The target is a DUF3775 domain-containing protein from Pseudomonadota, or possibly one domain of it. Its site consists of an N-terminal strand and a strand further along the chain, bordered by loops and by helices bearing charged side chains.

Target sequence: MAAVTHVCTIEHVAKMLDEDLEMLEAIAENDDNLSYGAIISIYTGSEEGITALTNDGIGELKDMLHDARRSPDAWHSFLKDFVADPDIIARVKENGPR

The starting binder, a minibinder of 84 residues: DSNTLIIYDADGKEIARAEAKSPIPLPVLVEANDGAKYLIQIIRPDQKLKVRYDKKTGDFYFTYDDKTYYKIDPDGNQEIIKEN

A model of the two together, with the target as the first chain:
């Protein structure tokens, strides 16, 4: 079996999952939210890294968001704990759980 | 089968690829389709990664702890550089 690792920029992941980009960026900013091996930084000749996710990271993020959306109370707690930024939370709550 | 690392941009377009007969360790330098060199780094949960790029040489410098510093040159050779 050959391991094929697909590394998708977080902007691509947001489009793929139909999720708010800034929300995903907030989740990824605290590396304690996702397991080791989930998050990749890509440096293209600058000191600022582009955030990307591995296949395993994308799967973990999908499962996390699915579980968080199990009820309105779970979603609220998730946003408070994992996103924290009130501006992002307000925008995401306006769109509602899916 | 080969071990492959594929990088996709925001539109889902493949912009870089590395293939090997064994697992590709990170960090790794990958040549993008436009000839540029990308440094691919795994994020470690208990460390703060800092990266510097020297445009004159194409070298990347990075540290996880501000104590041990690493250099990777455009050919992919990695070495440890001690802080004075």
């Amino acid at each position: 079996m050959a391991a094929v690792t697909h590394v998708c920029t977080i902007e691509h992941v947001a489009k793929m999952l139909d999720e708010d980009l800034e929300m995903l960026e907030a989740i990824a900013e605290n590396d304690d939210n996702l397991s080791y091996g989930a998050i990749i930084s890509i440096y293209t000749g600058s000191e600022e890294g582009i955030t990307a996710l591995t296949n395993d990271g994308i799967g973990e993020l999908k499962d996390m968001l699915h579980d968080a959306r199990r009820s309105p109370d779970a979603w609220h707690s998730f946003l408070k704990d994992f996103v924290a930024d009130p501006d992002i939370i307000a925008r995401v709550k306006e769109n509602g759980p899916r | 089968d080969s071990n492959t690392l594929i990088i996709y941009d925001a539109d889902g377009k493949e912009i870089a690829r590395a293939e090997a007969k064994s697992p590709i360790p990170l960090p790794v330098l990958v040549e993008a389709n436009d000839g540029a060199k990308y440094l691919i780094q795994i994020i470690r949960p208990d460390q703060k990664l800092k990266v510097r790029y020297d445009k004159k040489t194409g070298d990347f410098y990075f540290t996880y702890d501000d104590k041990t510093y690493y250099k990777i040159d455009p050919d992919g050779n990695q070495e440890i550089i001690k802080e004075n």

All structures and binding effects described here come from computation, not experiment. In the starting model, the binder's first strand pairs with the target's backbone from Ala3 to Thr9, and its fourth strand pairs with the stretch from target Ile39 to Tyr43. Each mutant is built on and compared with the baseline, the best design up to that point.

The first mutant combines L39M and I40Q in the binder's fourth strand, where Leu39 shares a backbone hydrogen bond with target Tyr43 and Ile40 rests against target Ile42. Predicted affinity decreases sharply, and the model cannot place the binder reliably. Trading a branched hydrocarbon for a polar amide beside target Ile42 may be costly, but the effects of the two edits cannot be separated.

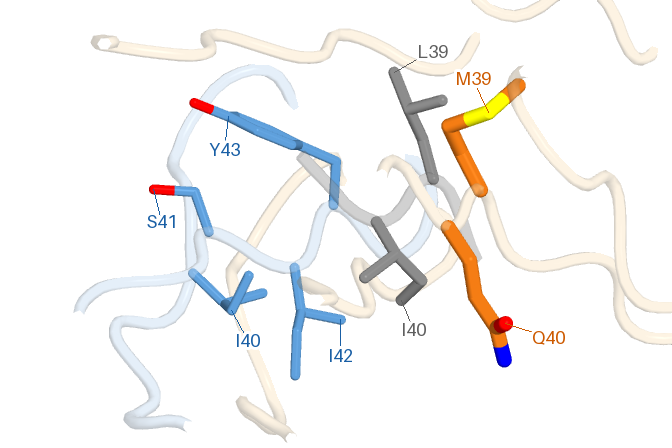
L39M and I40Q, laid onto the baseline pose near target Ile40 to Tyr43, with old side chains gray, new ones orange and target residues blue. Only one of the repeated predictions is pictured each time, with dashes for its possible hydrogen bonds; only those that persist from model to model count as bonds in the text.

P45D and F60M come next. Binder Pro45, in a loop, only grazes target Asp31, Asp32 and Tyr36, while Phe60, in the sixth strand, lies against target Tyr43 and Gly45. The pair is predicted to be deleterious, and no dependable binding geometry emerges. Repulsion between the new aspartate and the target's acidic residues could be responsible, as could the loss of the aromatic ring.

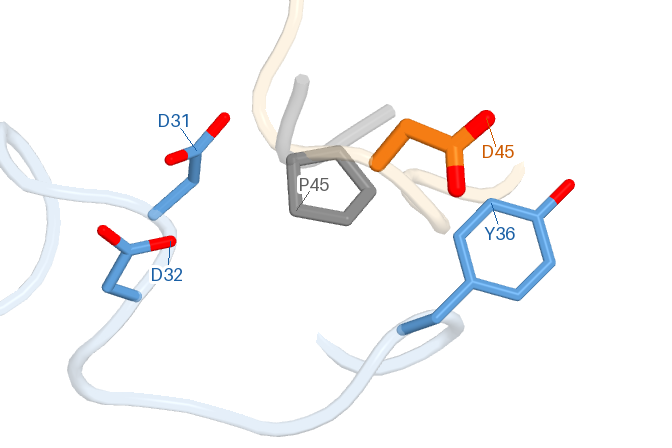
P45D, laid onto the baseline pose beside target Asp31, Asp32 and Tyr36.

A10Y alters the loop after the binder's first strand, where Ala10 touches target Glu11 and hydrogen-bonds through its backbone to target Thr9. This mutant is a poorer predicted binder. Its placement on the target is uncertain, but a plausible reading is that a phenol ring does not fit where a methyl group did.

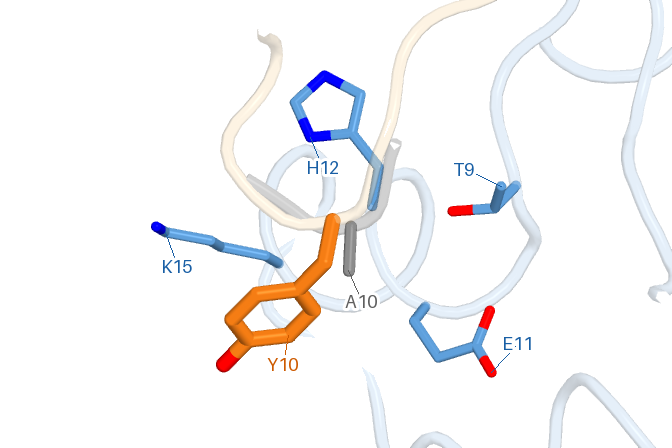
A10Y, with target Thr9, Glu11, His12 and Lys15.

N3H is paired with I43K. Binder Asn3 hardly reaches target Ala3, whereas Ile43, just past the fourth strand, contacts target Asp31 and Ile39 and shares a backbone hydrogen bond with the latter. The mutant is predicted to bind more tightly and becomes the baseline. His3 remains peripheral. Lys43 keeps the backbone bond, lies along target Ile39 and Ile40, forms a salt bridge with target Glu29 and hydrogen-bonds to target Thr51. A long aliphatic stem with a charged tip seems suited to a hydrophobic patch with an acidic rim, although neither edit is tested alone.

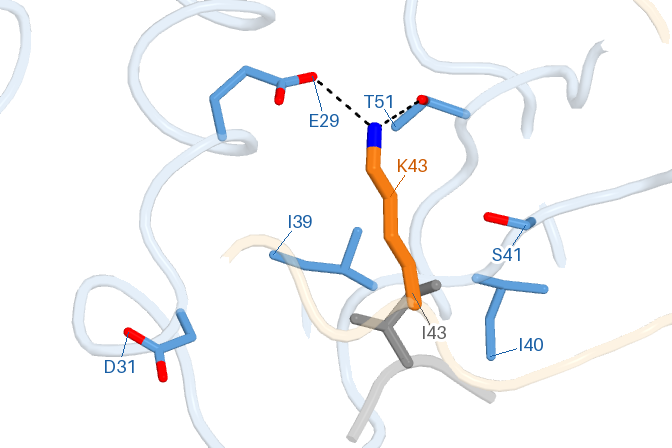
I43K among target Glu29, Asp31, Ile39, Ile40, Ser41 and Thr51.

P45K places a lysine in the same binder loop, replacing a proline that now leans on target Glu29 and Asp31. The edit is predicted to destabilize the complex. Lys45 does form a salt bridge with target Asp32 and hydrogen bonds with Asn30 and Asp31, but binder Thr4, Leu39 and Ile40 lose their packing against target Val4, Tyr43 and Ile42, respectively. Since the mutant containing P45D also fares poorly, proline's rigidity may matter more here than charge.

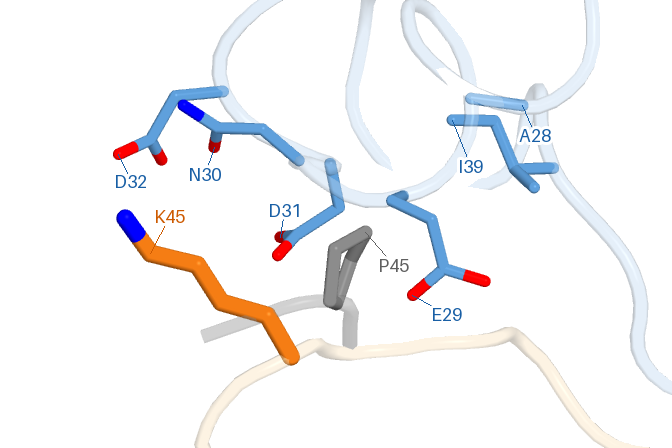
P45K, with target Ala28 to Asp32 and Ile39.

F60Y adds a hydroxyl to the binder ring that lies against target Tyr43 and Gly45. Predicted affinity increases, and the edit is carried forward. Tyr60 preserves the contact with target Tyr43 and hydrogen-bonds to the backbone of both Tyr43 and Gly45. Binder Tyr53 also reaches target Ser46, while Leu5 leaves target Val7. The gain probably comes from satisfying polar backbone groups without giving up aromatic packing.

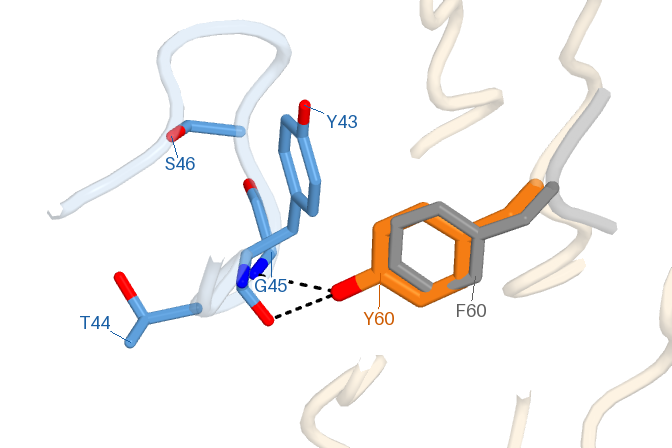
F60Y beside target Tyr43, Thr44, Gly45 and Ser46.

In the binder's first strand, I6L replaces a residue that touches target Val4 and pairs with the backbone of target Thr5 and Val7. The edit is predicted to be neutral and is not kept. Leucine reproduces these contacts, suggesting that the position of the side-chain branch matters little.

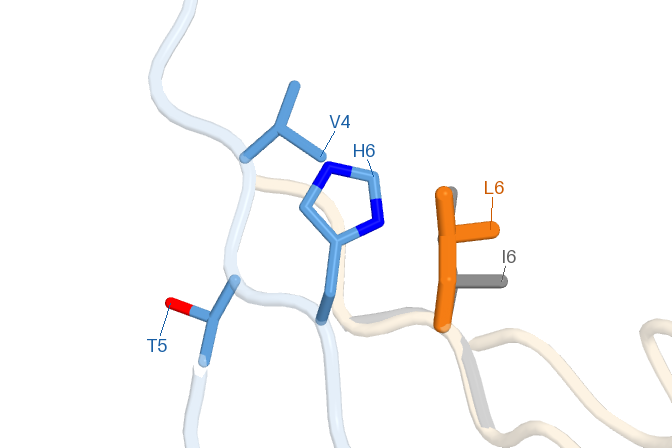
I6L opposite target Val4, Thr5 and His6.

The next mutant carries S2V and R52N. Binder Ser2 pairs with the backbone of target Met1 and Ala3 and touches Ala2; Arg52, in the fifth strand, lies against target Glu47. Predicted affinity is essentially unchanged, so the baseline stands. Val2 loses the pairing, Asn52 gains a hydrogen bond to target Glu47, and binder Lys43 loses its bond to target Thr51. These changes may offset one another, or each may count for little.

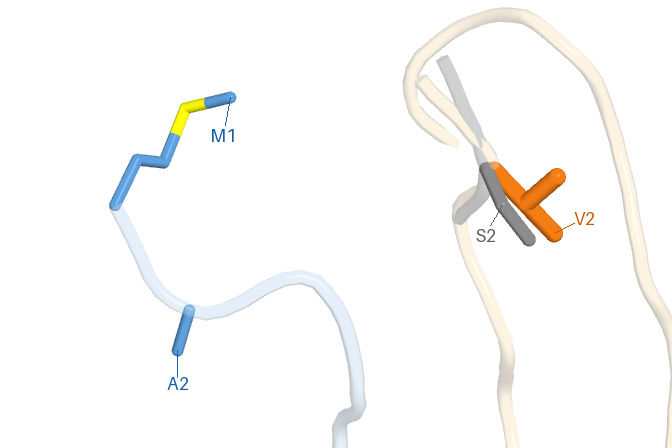
S2V near target Met1 and Ala2.

K37N changes a residue in the binder's fourth strand that only brushes target Tyr43 and Gly45. The mutant is predicted to bind about as tightly as the baseline and is set aside. Asn37 is just as remote, which probably explains why the charge is dispensable. Binder Tyr53 loses contact with target Ser46 and Glu47 at no evident cost.

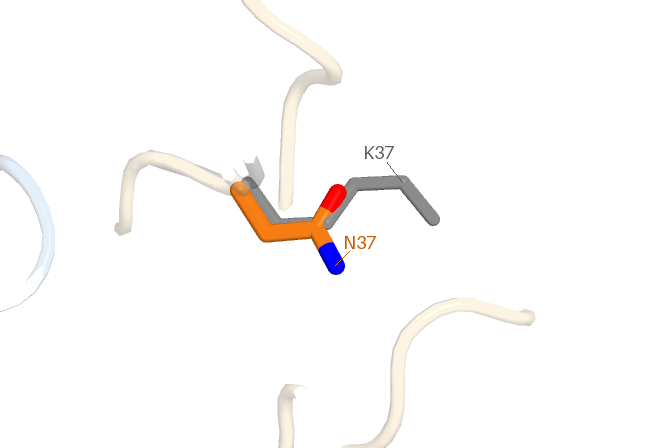
K37N, with no target residue close enough to be drawn.

Y8H concerns a first-strand binder residue that lies against target His6 and Cys8, hydrogen-bonds to His6 and pairs with the backbone of target Val7. The predicted effect is neutral, and tyrosine stays. Histidine retains these interactions and adds a backbone bond to target Thr9, so a smaller ring appears sufficient.

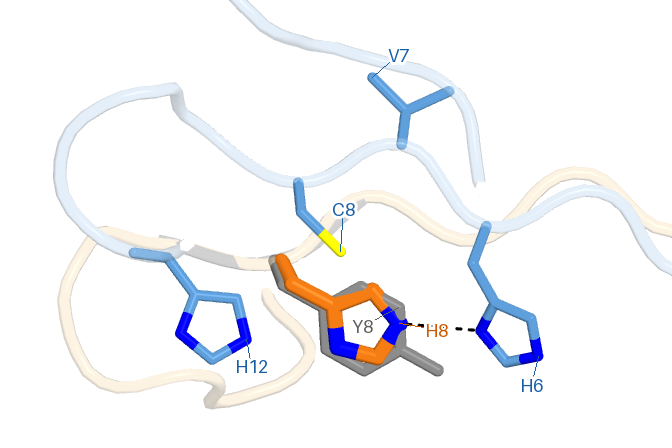
Y8H, with target His6, Val7, Cys8 and His12.

Y8F instead removes the hydroxyl from binder Tyr8, the side chain hydrogen-bonded to target His6. Predicted affinity holds steady, and the baseline is retained. Phe8 loses that bond but still contacts target His6 and Cys8, and it too pairs with target Val7 and Thr9. Ring packing and backbone pairing, common to all three residues, seem to be what this position contributes.

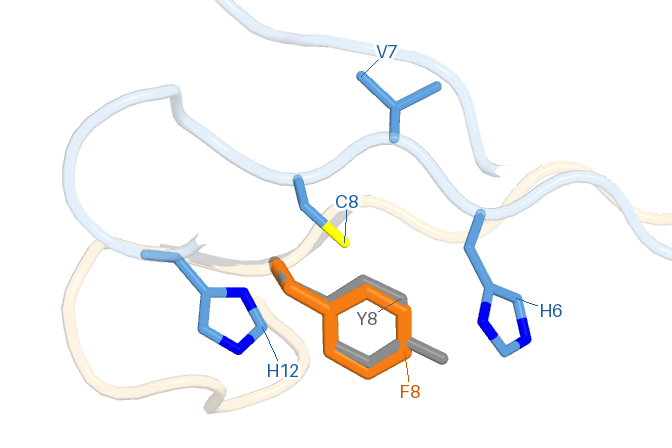
Y8F, with target His6, Val7, Cys8 and His12.

Q41M lies in the binder's fourth strand, where Gln41 engages the target only through backbone pairing with Ser41. The edit is predicted to be beneficial and enters the baseline. Met41 keeps the pairing and also settles against target Tyr43. A nonpolar side chain likely covers that ring more favorably than an amide, which prefers water.

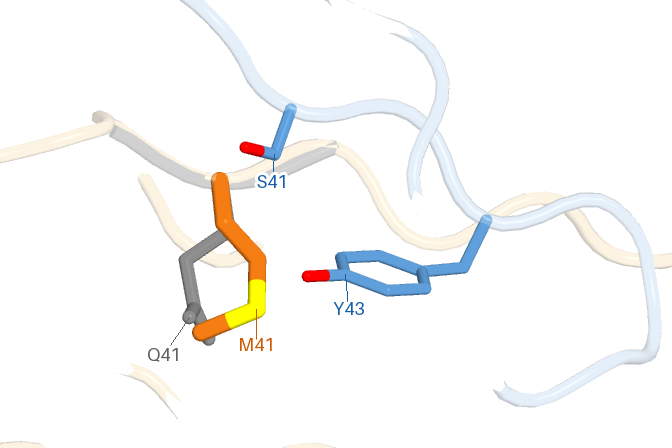
Q41M next to target Ser41 and Tyr43.

T4I is combined with D46G. Binder Thr4 touches target Val4 and pairs with the backbone of target Ala3 and Thr5, while Asp46, in a loop, has no lasting contact. The mutant is neither a better nor a poorer predicted binder and is not adopted. Ile4 repeats the threonine's contacts, and Gly46 only skims target Asp31. Extra hydrophobicity at position 4 brings no apparent reward in this combination.

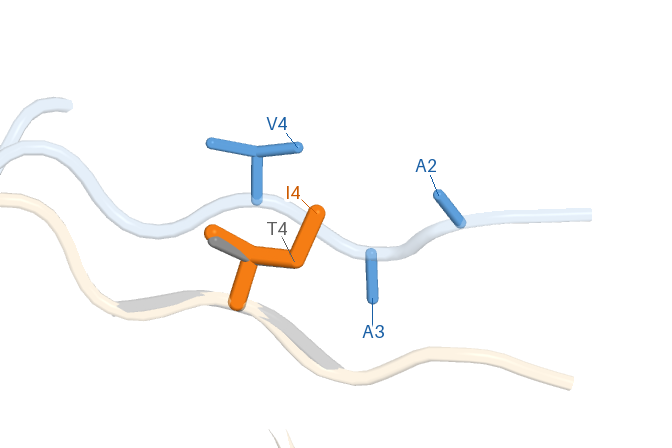
T4I opposite target Ala2, Ala3 and Val4.

M41L revisits the binder methionine that pairs with target Ser41 and rests on target Tyr43. Predicted binding stays level, and methionine remains. Leu41 makes the same contacts, although binder Leu39 slips off the tyrosine. The advantage over glutamine therefore seems to reflect nonpolar character, with no special need for sulfur.

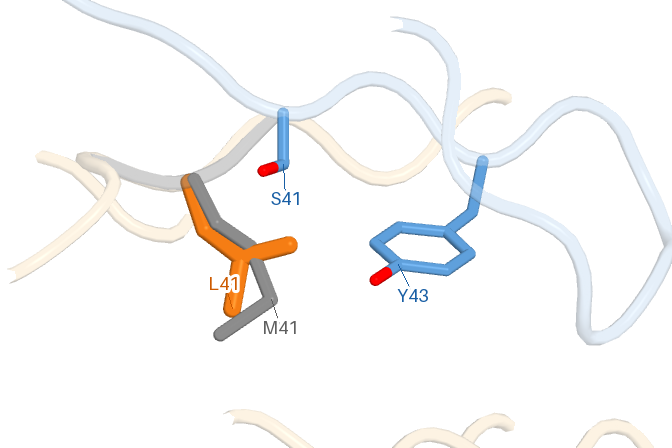
M41L next to target Ser41 and Tyr43.

V51A shortens a side chain in the binder's fifth strand that also touches target Tyr43. The edit is predicted to be neutral and is not carried forward. Alanine still reaches the ring, which may explain the tolerance. Binder Arg52 and Tyr53 lose their contacts in the target's Ser46–Glu47 region, again suggesting that this edge contributes little.

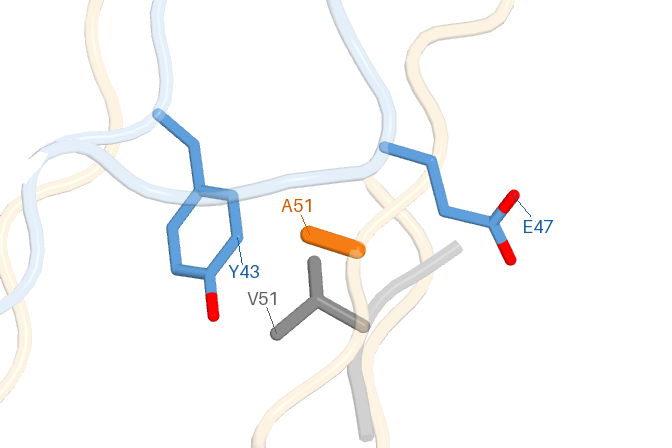
V51A, with target Tyr43 and Glu47.

L5R and R52W are introduced together, replacing binder Leu5, which touches target Thr5, and binder Arg52, which lies against target Glu47. This mutant is predicted to bind more weakly and is discarded. Arg5 contacts target Val7, and Trp52 stays beside target Glu47. A charge near valine or a bulky indole near a carboxylate could be unfavorable. Position 52 accepts asparagine in an earlier mutant, so loss of its charge alone is an unlikely explanation, but the contacts do not identify the cause.

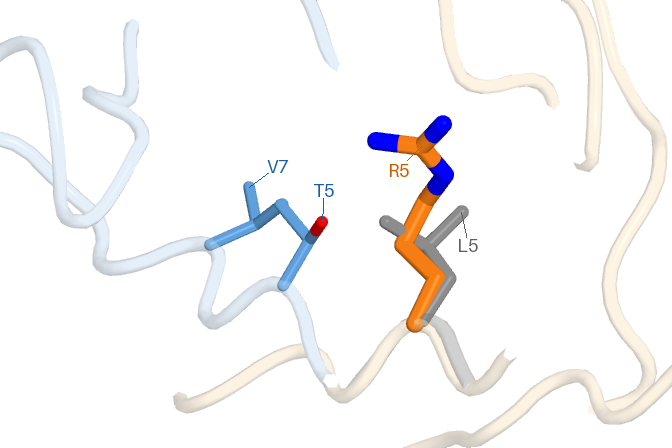
L5R near target Thr5 and Val7.

The best design overall carries N3H, Q41M, I43K and F60Y. It is a far better predicted binder than the starting design, and its interface is modelled with confidence.

Final sequence: DSHTLIIYDADGKEIARAEAKSPIPLPVLVEANDGAKYLIMIKRPDQKLKVRYDKKTGDYYFTYDDKTYYKIDPDGNQEIIKEN

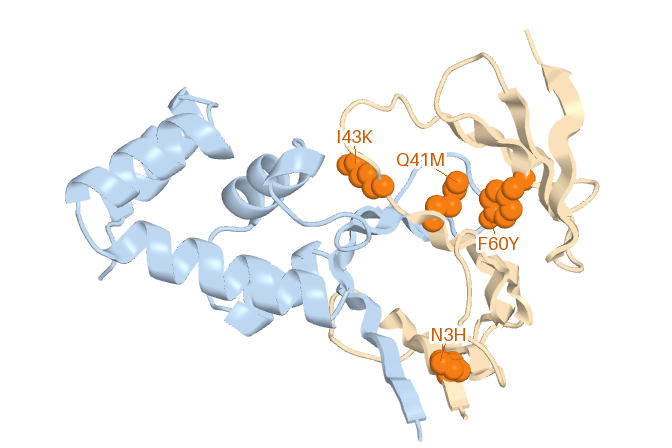
The final complex, with the target pale blue, the binder pale orange and the side chains that differ from the start as orange spheres.

For this target, the predictions favor a binder that pairs with both strands and surrounds target Tyr43. Along the target's N-terminal strand, the backbone of binder positions 2, 4, 6 and 8 provides the pairing, and side chains have some latitude: threonine or isoleucine at 4, isoleucine or leucine at 6, and tyrosine, histidine or phenylalanine at 8. Along the other strand, binder positions 39, 41 and 43 supply the backbone bonds. Position 41 is best filled by a nonpolar residue such as methionine or leucine, and position 60 by tyrosine, which both contacts target Tyr43 and bonds to the nearby backbone. Lysine is favored at 43, with the caveats that it arrives together with His3 and that the final model shows its contacts with target Ile39 but not the salt bridge to Glu29.

The predictions also favor keeping binder Ala10 small, retaining Pro45, and leaving Leu39 and Ile40 against target Tyr43 and Ile42. They argue against tyrosine at 10, lysine at 45, and the combinations L39M with I40Q, P45D with F60M, and L5R with R52W. An added salt bridge is not enough in itself: the clearest predicted gains come from edits that add a contact around target Tyr43 while preserving the strand pairing.